# Nanobody variants against a 2Fe-2S ferredoxin-type domain-containing protein

The target was a 2Fe-2S ferredoxin-type domain-containing protein from a Gammaproteobacteria bacterium.

Target sequence: MDGTFTVRLRKSGQTVEVGPDESILTALNRIGVHHPSSCWGGMCGVCLARVASGDPDHRDFILNERERQSKLIVLCCSRSLSPVLELDL

Starting nanobody, numbered sequentially along the chain: EVQLLESGGGLVQPGGSLRLSCAASGRSFYIYIQAWFRQAPGKERELVSEIFLDGDTDYADSVKGRFTISRDNSKNTLYLQMNSLKPEDTAVYYCNALIREGKRMYNYWGQGTLVTVSS

Computed backbone of the complex, before any changes:
């Protein structure tokens, strides 16, 4: 895979492919799923979501290890190590 | 291309049971996530139950203890056992699966099967 992964929204069953040059947040907005955002580099908690399944690739500067172990992810900057990342949205 | 086909819907009295099936057919595919959704008249489609790649399951609060999701990987078939049915369970039930075909991931939905719980 060329840095692309699939995000699935657990509650709706919607999916979106997240390309290497866009954030998860941008991809969600593209399909009409608008999540609050006021952060450009993962320095706030506004674009936070809970991971239902998959392996996040955390790239934020906000979450501590405990928060990451409790399945939180910052959508504006983090990505996925697994082919599918499912969010509890 | 993969196709999902639901069956097992019908009319049942309150307190009754039904078992829904969803058969996946096609060539060279790998199923990542399987789920049942439902949509009652005038309502948004909602998640009923989900089975993850590792076999873990999850349920909507409204069906916990009454519904059981399972699968038979040898038949590529997903099941939903629905017990203690209530009028509130009346809906069209949809099979949903996230499936890999080659290097691509596809999100498939079945056509739906109607479950009516009524006296």

All structures and binding outcomes came from a model's assessment of each variant's interface and were computed, not measured.

## Round 1: E101P

E101P, in CDR3, made the nanobody a far poorer predicted binder than the starting design. The binder's Glu101 had no persistent target contact, yet the proline variant could not be placed reliably. Contacts did not explain this, although proline restricts the backbone and may have distorted the loop. The starting sequence remained the working design.

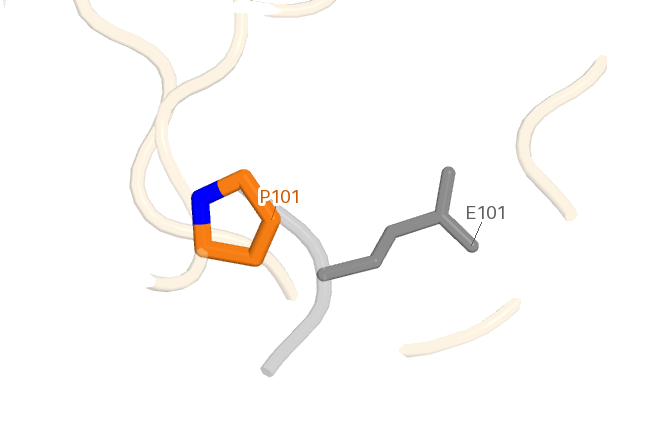
E101P laid onto the earlier design's pose, with the old side chain gray and the new one orange; target residues, blue in the close-ups, were too distant to be drawn. Here and below, any dashes link polar atoms that lie close in one sampled model; only those that persist from model to model count as bonds in the text.

## Round 2: N96Q and N107T

With N96Q and N107T together in CDR3, predicted affinity was much lower. The binder's Asn96 had hydrogen-bonded to the target's Arg8, while Asn107 had hydrogen-bonded to the backbone of target Gly13 and rested against Thr15. The variant had no dependable binding orientation. Both replacements were polar, but glutamine's extra length or threonine's branching may have misplaced the bonding groups. Their effects could not be separated, and neither was kept.

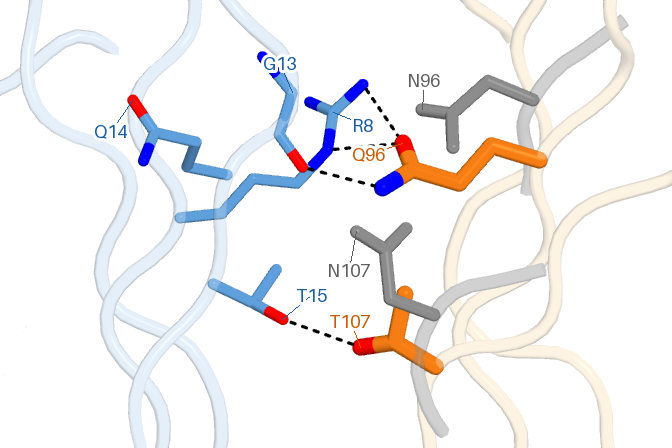
N96Q and N107T with target Arg8, Gly13, Gln14 and Thr15.

## Round 3: N107R

N107R underperformed in silico by a wide margin and was discarded. In place of the binder asparagine's contacts with target Gly13 and Thr15, the model found no convincing complex. Arginine can donate hydrogen bonds, but was probably too long for a site suited to a short amide, and its charge may have been unwelcome near the target's Arg8.

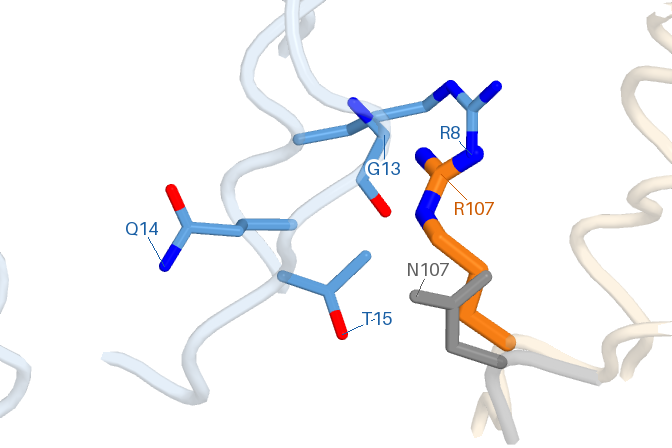
N107R laid onto the earlier design's pose, with target Arg8, Gly13, Gln14 and Thr15.

## Round 4: D54S

The CDR2 change D54S left predicted affinity essentially unchanged. Neither aspartate nor serine made lasting contact with the target, so the charge here appeared to matter little. The binder's Glu50 gained close contact with target Arg10 without evident benefit, and Asp54 was retained.

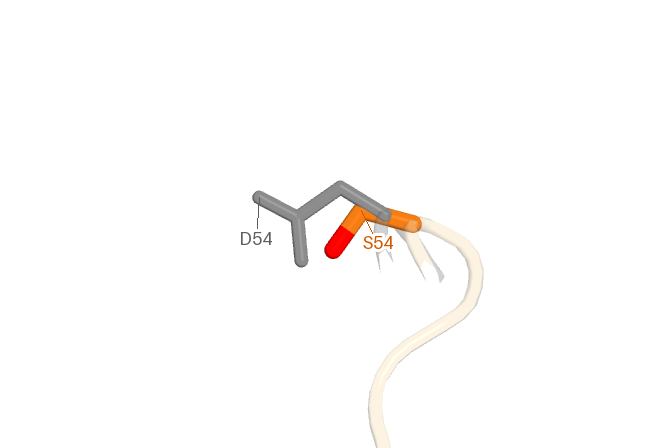
D54S, with no target residue near enough to be drawn.

## Round 5: E50L and N96Q

Combining E50L in CDR2 with N96Q in CDR3 gave a far poorer predicted binder. The binder's Glu50 had formed salt bridges with target Arg8 and Arg10, despite lying near the like-charged Glu86, and Asn96 had also bonded to Arg8. The variant's placement was uncertain. Leucine removed a countercharge for the arginines, a plausible cost, but N96Q could equally have been responsible. Both changes were dropped.

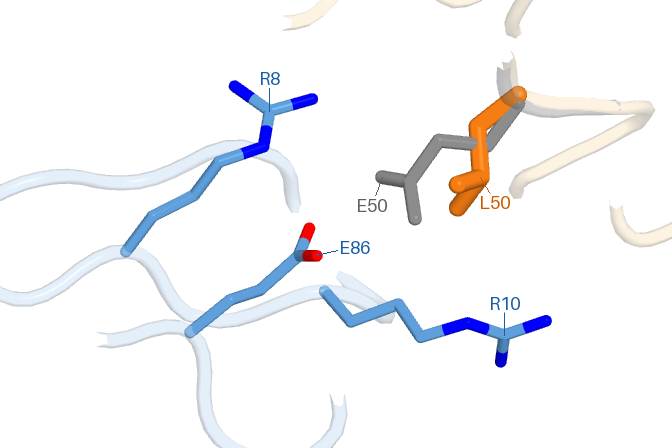
E50L laid onto the earlier design's pose, with target Arg8, Arg10 and Glu86.

## Round 6: Y32G and I33D

The CDR1 pair Y32G and I33D greatly underperformed the working design in silico. The binder's Tyr32 had covered target Pro83 and Val84, and Ile33 had lain against Arg8. No reliable complex emerged afterwards. Glycine removed the ring from a nonpolar patch, while aspartate put a negative charge near the target's Glu86. Either could have accounted for the result, and neither was carried forward.

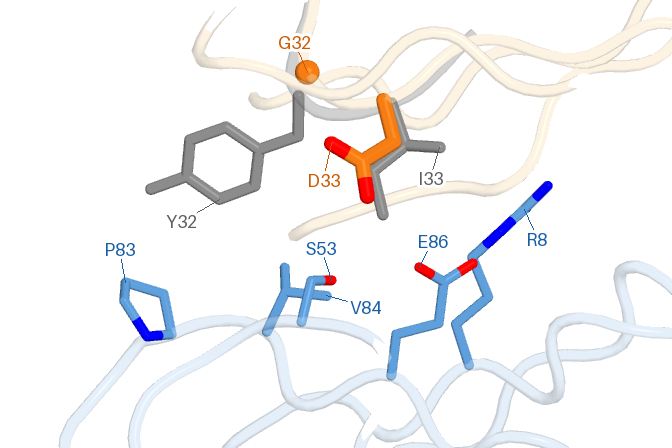
Y32G and I33D laid onto the earlier design's pose, with target Arg8, Ser53, Pro83, Val84 and Glu86.

## Round 7: N107K

Predicted affinity was far lower with N107K. As with arginine, the model could not settle on a binding orientation once this long, positive side chain replaced the binder's asparagine. This supported the inference that the site beside target Gly13 and Thr15 suited a compact, neutral amide. Asn107 stayed.

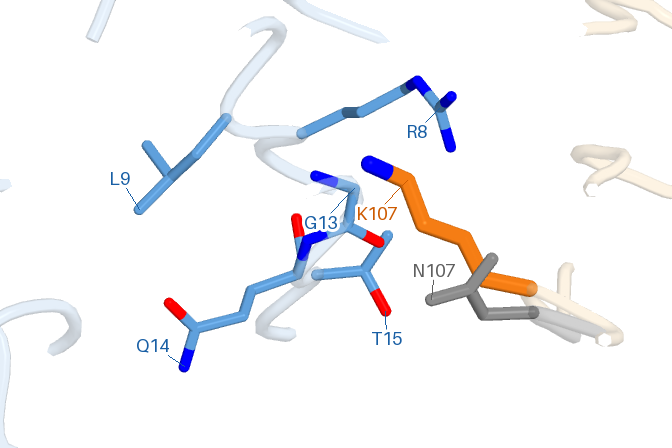
N107K laid onto the earlier design's pose, with target Arg8, Leu9, Gly13, Gln14 and Thr15.

## Round 8: R100L

R100L, in CDR3, performed on a par with the working design in silico. The binder's Arg100 had only grazed target Pro83, and leucine made no sustained contact. That marginal interaction seemed dispensable, but the change offered no advantage and was not adopted.

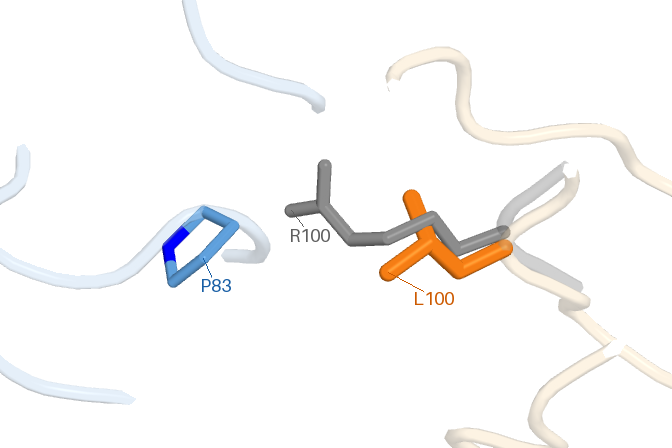
R100L with target Pro83.

## Round 9: F52H

F52H, in CDR2, produced a better predicted binder. The binder's Phe52 had rested on target Ser53, whereas histidine hydrogen-bonded to target Glu86. The binder's Glu50 also gained close contact with Arg10. A smaller, polar ring plausibly suited this serine and glutamate surface better than a phenyl group. The variant became the working design.

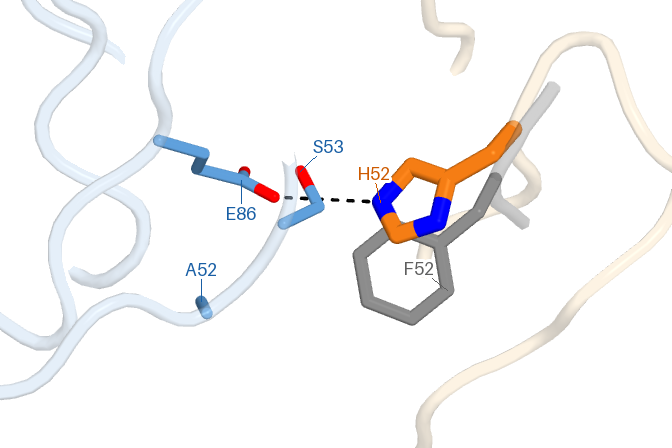
F52H with target Ala52, Ser53 and Glu86.

## Round 10: Y32F

Y32F made no appreciable difference to predicted affinity. Phenylalanine covered target Pro83 and Val84 just as the binder's tyrosine had, suggesting that the ring supplied the useful contact and the hydroxyl added little. The working design kept Tyr32.

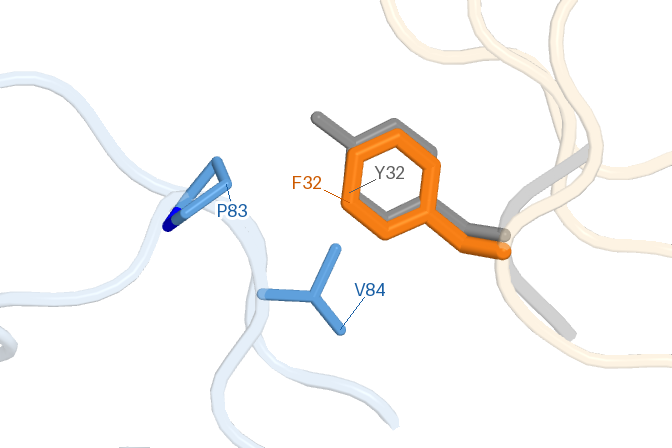
Y32F with target Pro83 and Val84.

## Round 11: D58P

With D58P in CDR2, the nanobody was a comparable predicted binder. The salt bridge from the binder's Asp58 to target Arg10 gave way to proline leaning against the same arginine. Either that contact compensated or the bridge had contributed little, as is common for exposed ion pairs. Proline was not taken forward.

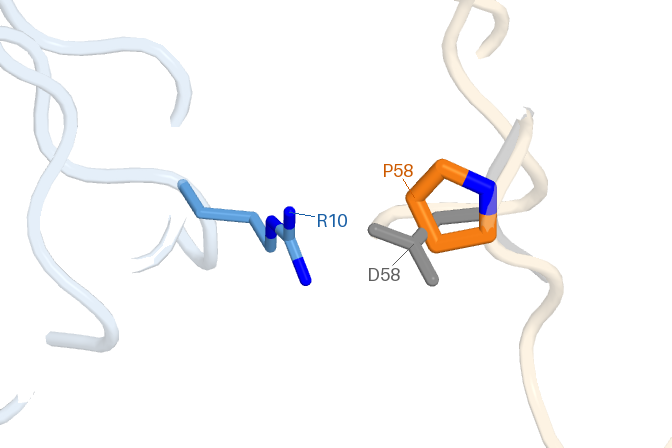
D58P with target Arg10.

## Round 12: Y30R and H52T

Y30R in CDR1 and H52T in CDR2 together outperformed the working design in silico. Binder position 30 had no regular target contact before or after. Thr52 lost the histidine's hydrogen bond and only brushed target Ser53 and Glu86, while the binder's Ile33 gained contact with Glu86. The smaller residue may have allowed a closer fit, but an indirect effect of Arg30 could not be excluded. Both changes entered the working design.

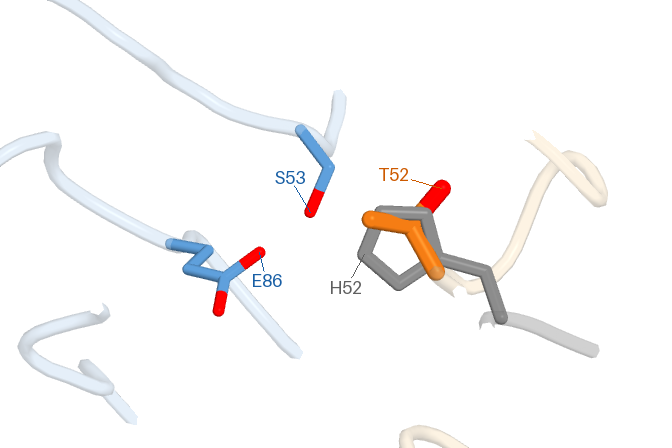
H52T with target Ser53 and Glu86.

## Round 13: R100G

Predicted affinity held steady with R100G. The binder lost its faint contact with target Pro83, and glycine formed no stable replacement. As with leucine, the result suggested that this side chain contributed little to the interface. Arg100 remained.

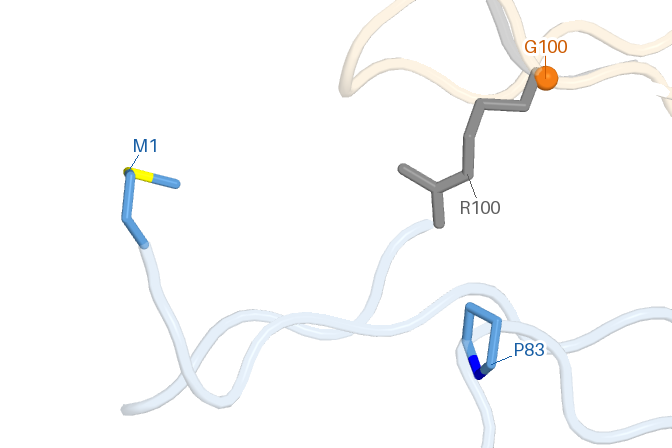
R100G with target Met1 and Pro83.

## Round 14: N96F

N96F yielded a much poorer predicted binder and was set aside. The binder's Asn96 had hydrogen-bonded to target Arg8, a bond that phenylalanine could not make, and the variant lacked a credible docked position. Aromatic rings can stack with arginine, but this site probably required a small polar group. Both variants containing N96Q were consistent with a tight size limit, although neither isolated it.

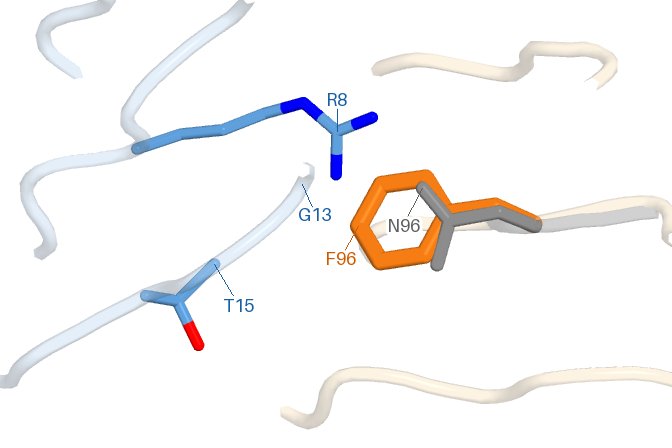
N96F laid onto the earlier design's pose, with target Arg8, Gly13 and Thr15.

## Round 15: T52Y

Predicted affinity was lower after T52Y. Where the binder's threonine had lightly touched target Ser53 and Glu86, tyrosine lay against Ser53. Elsewhere, the binder's Glu50 gained a salt bridge with Arg10, but framework Phe37 lost contact with target Lys11. A large ring, like the original phenylalanine, may have shifted the nanobody into a less favorable fit. Thr52 was kept.

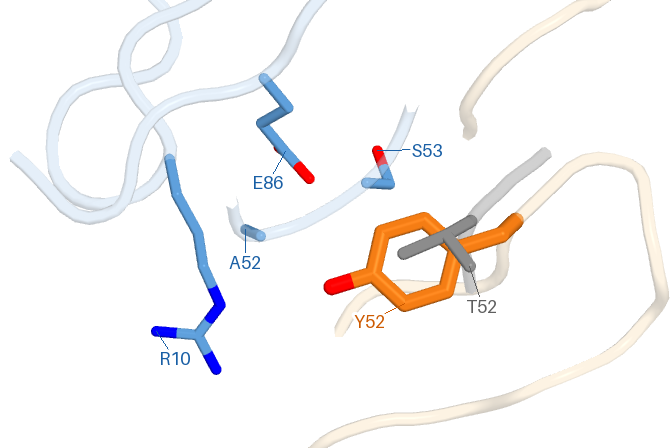
T52Y with target Arg10, Ala52, Ser53 and Glu86.

## Round 16: T52N

T52N outperformed the threonine design in silico. The binder's Asn52 made fuller contact with target Ser53, and the neighboring binder residue Leu53 now settled against target Ser53 and Val84. Because phenylalanine and tyrosine had also reached Ser53, that contact alone was an unlikely explanation. A compact polar side chain may instead have left room for the leucine to engage. This variant became the working design.

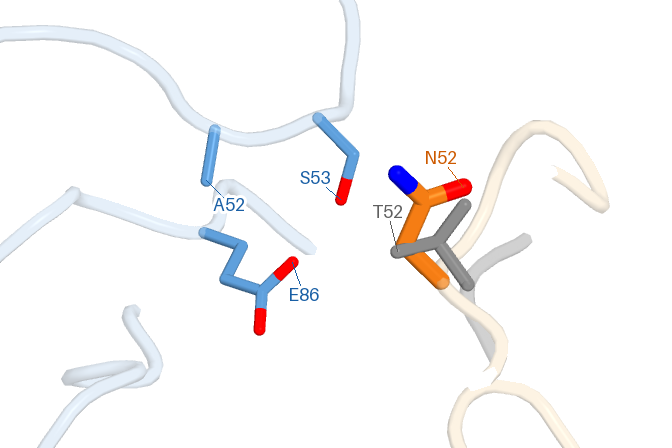
T52N with target Ala52, Ser53 and Glu86.

## Round 17: D58E

D58E neither raised nor lowered predicted affinity noticeably. Glutamate preserved the binder's salt bridge with target Arg10, whose flexible side chain presumably accommodated the extra length. Together with the proline result, this pointed to a tolerant position. Asp58 was left in place.

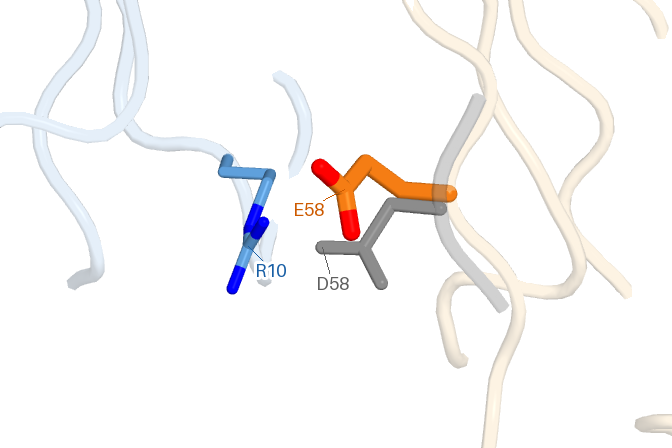
D58E with target Arg10.

## Round 18: L53A and R100I

L53A in CDR2 with R100I in CDR3 gave a poorer predicted binder, and neither was retained. The binder's Ala53 lost the leucine's contacts with target Ser53 and Val84, and Ile100 lost the slight touch on Pro83. Binder Ile33 also parted from target Glu86, and Leu98 from Arg8, although Glu50 gained a salt bridge with Arg8. Since position 100 had tolerated leucine and glycine, shortening Leu53 was the likelier cause, but it was not tested alone.

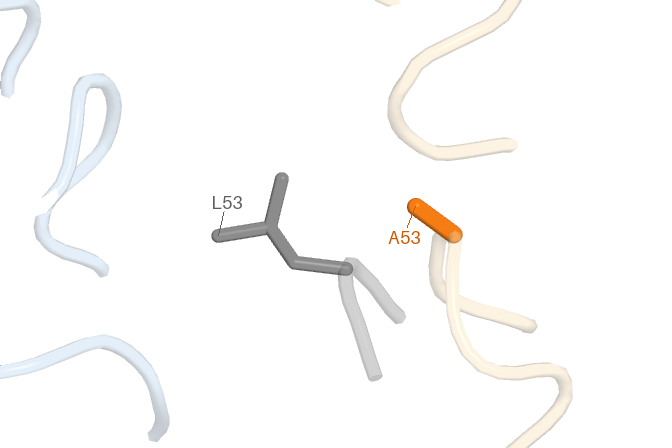
L53A, with the earlier binder laid onto the new pose and no target residue near enough to be drawn.

## Final design

The best design came from round 16 and differed from the start by Y30R and F52N. Its predicted affinity was much higher than the starting nanobody's, and its interface was modelled with confidence.

Final sequence: EVQLLESGGGLVQPGGSLRLSCAASGRSFRIYIQAWFRQAPGKERELVSEINLDGDTDYADSVKGRFTISRDNSKNTLYLQMNSLKPEDTAVYYCNALIREGKRMYNYWGQGTLVTVSS

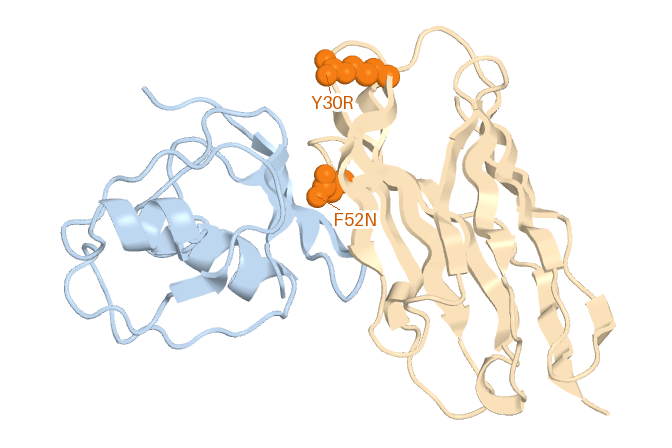
The whole final complex, with the target pale blue, the binder pale orange and side chains differing from the start as orange spheres.

## What the predictions favored

The predictions favored short, neutral amides at binder positions 96 and 107, hydrogen-bonded to target Arg8 and the Gly13 backbone. They also favored nonpolar cover over the target's Pro83 and Val84, with an aromatic ring at binder position 32 and probably leucine at 53. Beside target Ser53 and Glu86, binder position 52 did best with a compact polar residue, especially asparagine.

The binder's Ile33, Leu98 and Met105 lay across the target's strands, while framework Phe37, Leu47 and Trp109 met the stretch from Arg10 to Gly13, though none was changed alone. Binder Glu50 and Asp58 faced target Arg10, but salt bridges were a poor guide to outcome, and position 58 did not need a charge. Positions 54 and 100 also tolerated substitution.

The predictions argued against large aromatic residues at binder positions 52 and 96, long positive side chains at 107, and proline at 101. Removing the nonpolar side chains at 32 and 33 together was also strongly disfavored, as was replacing Glu50 with leucine while lengthening Asn96.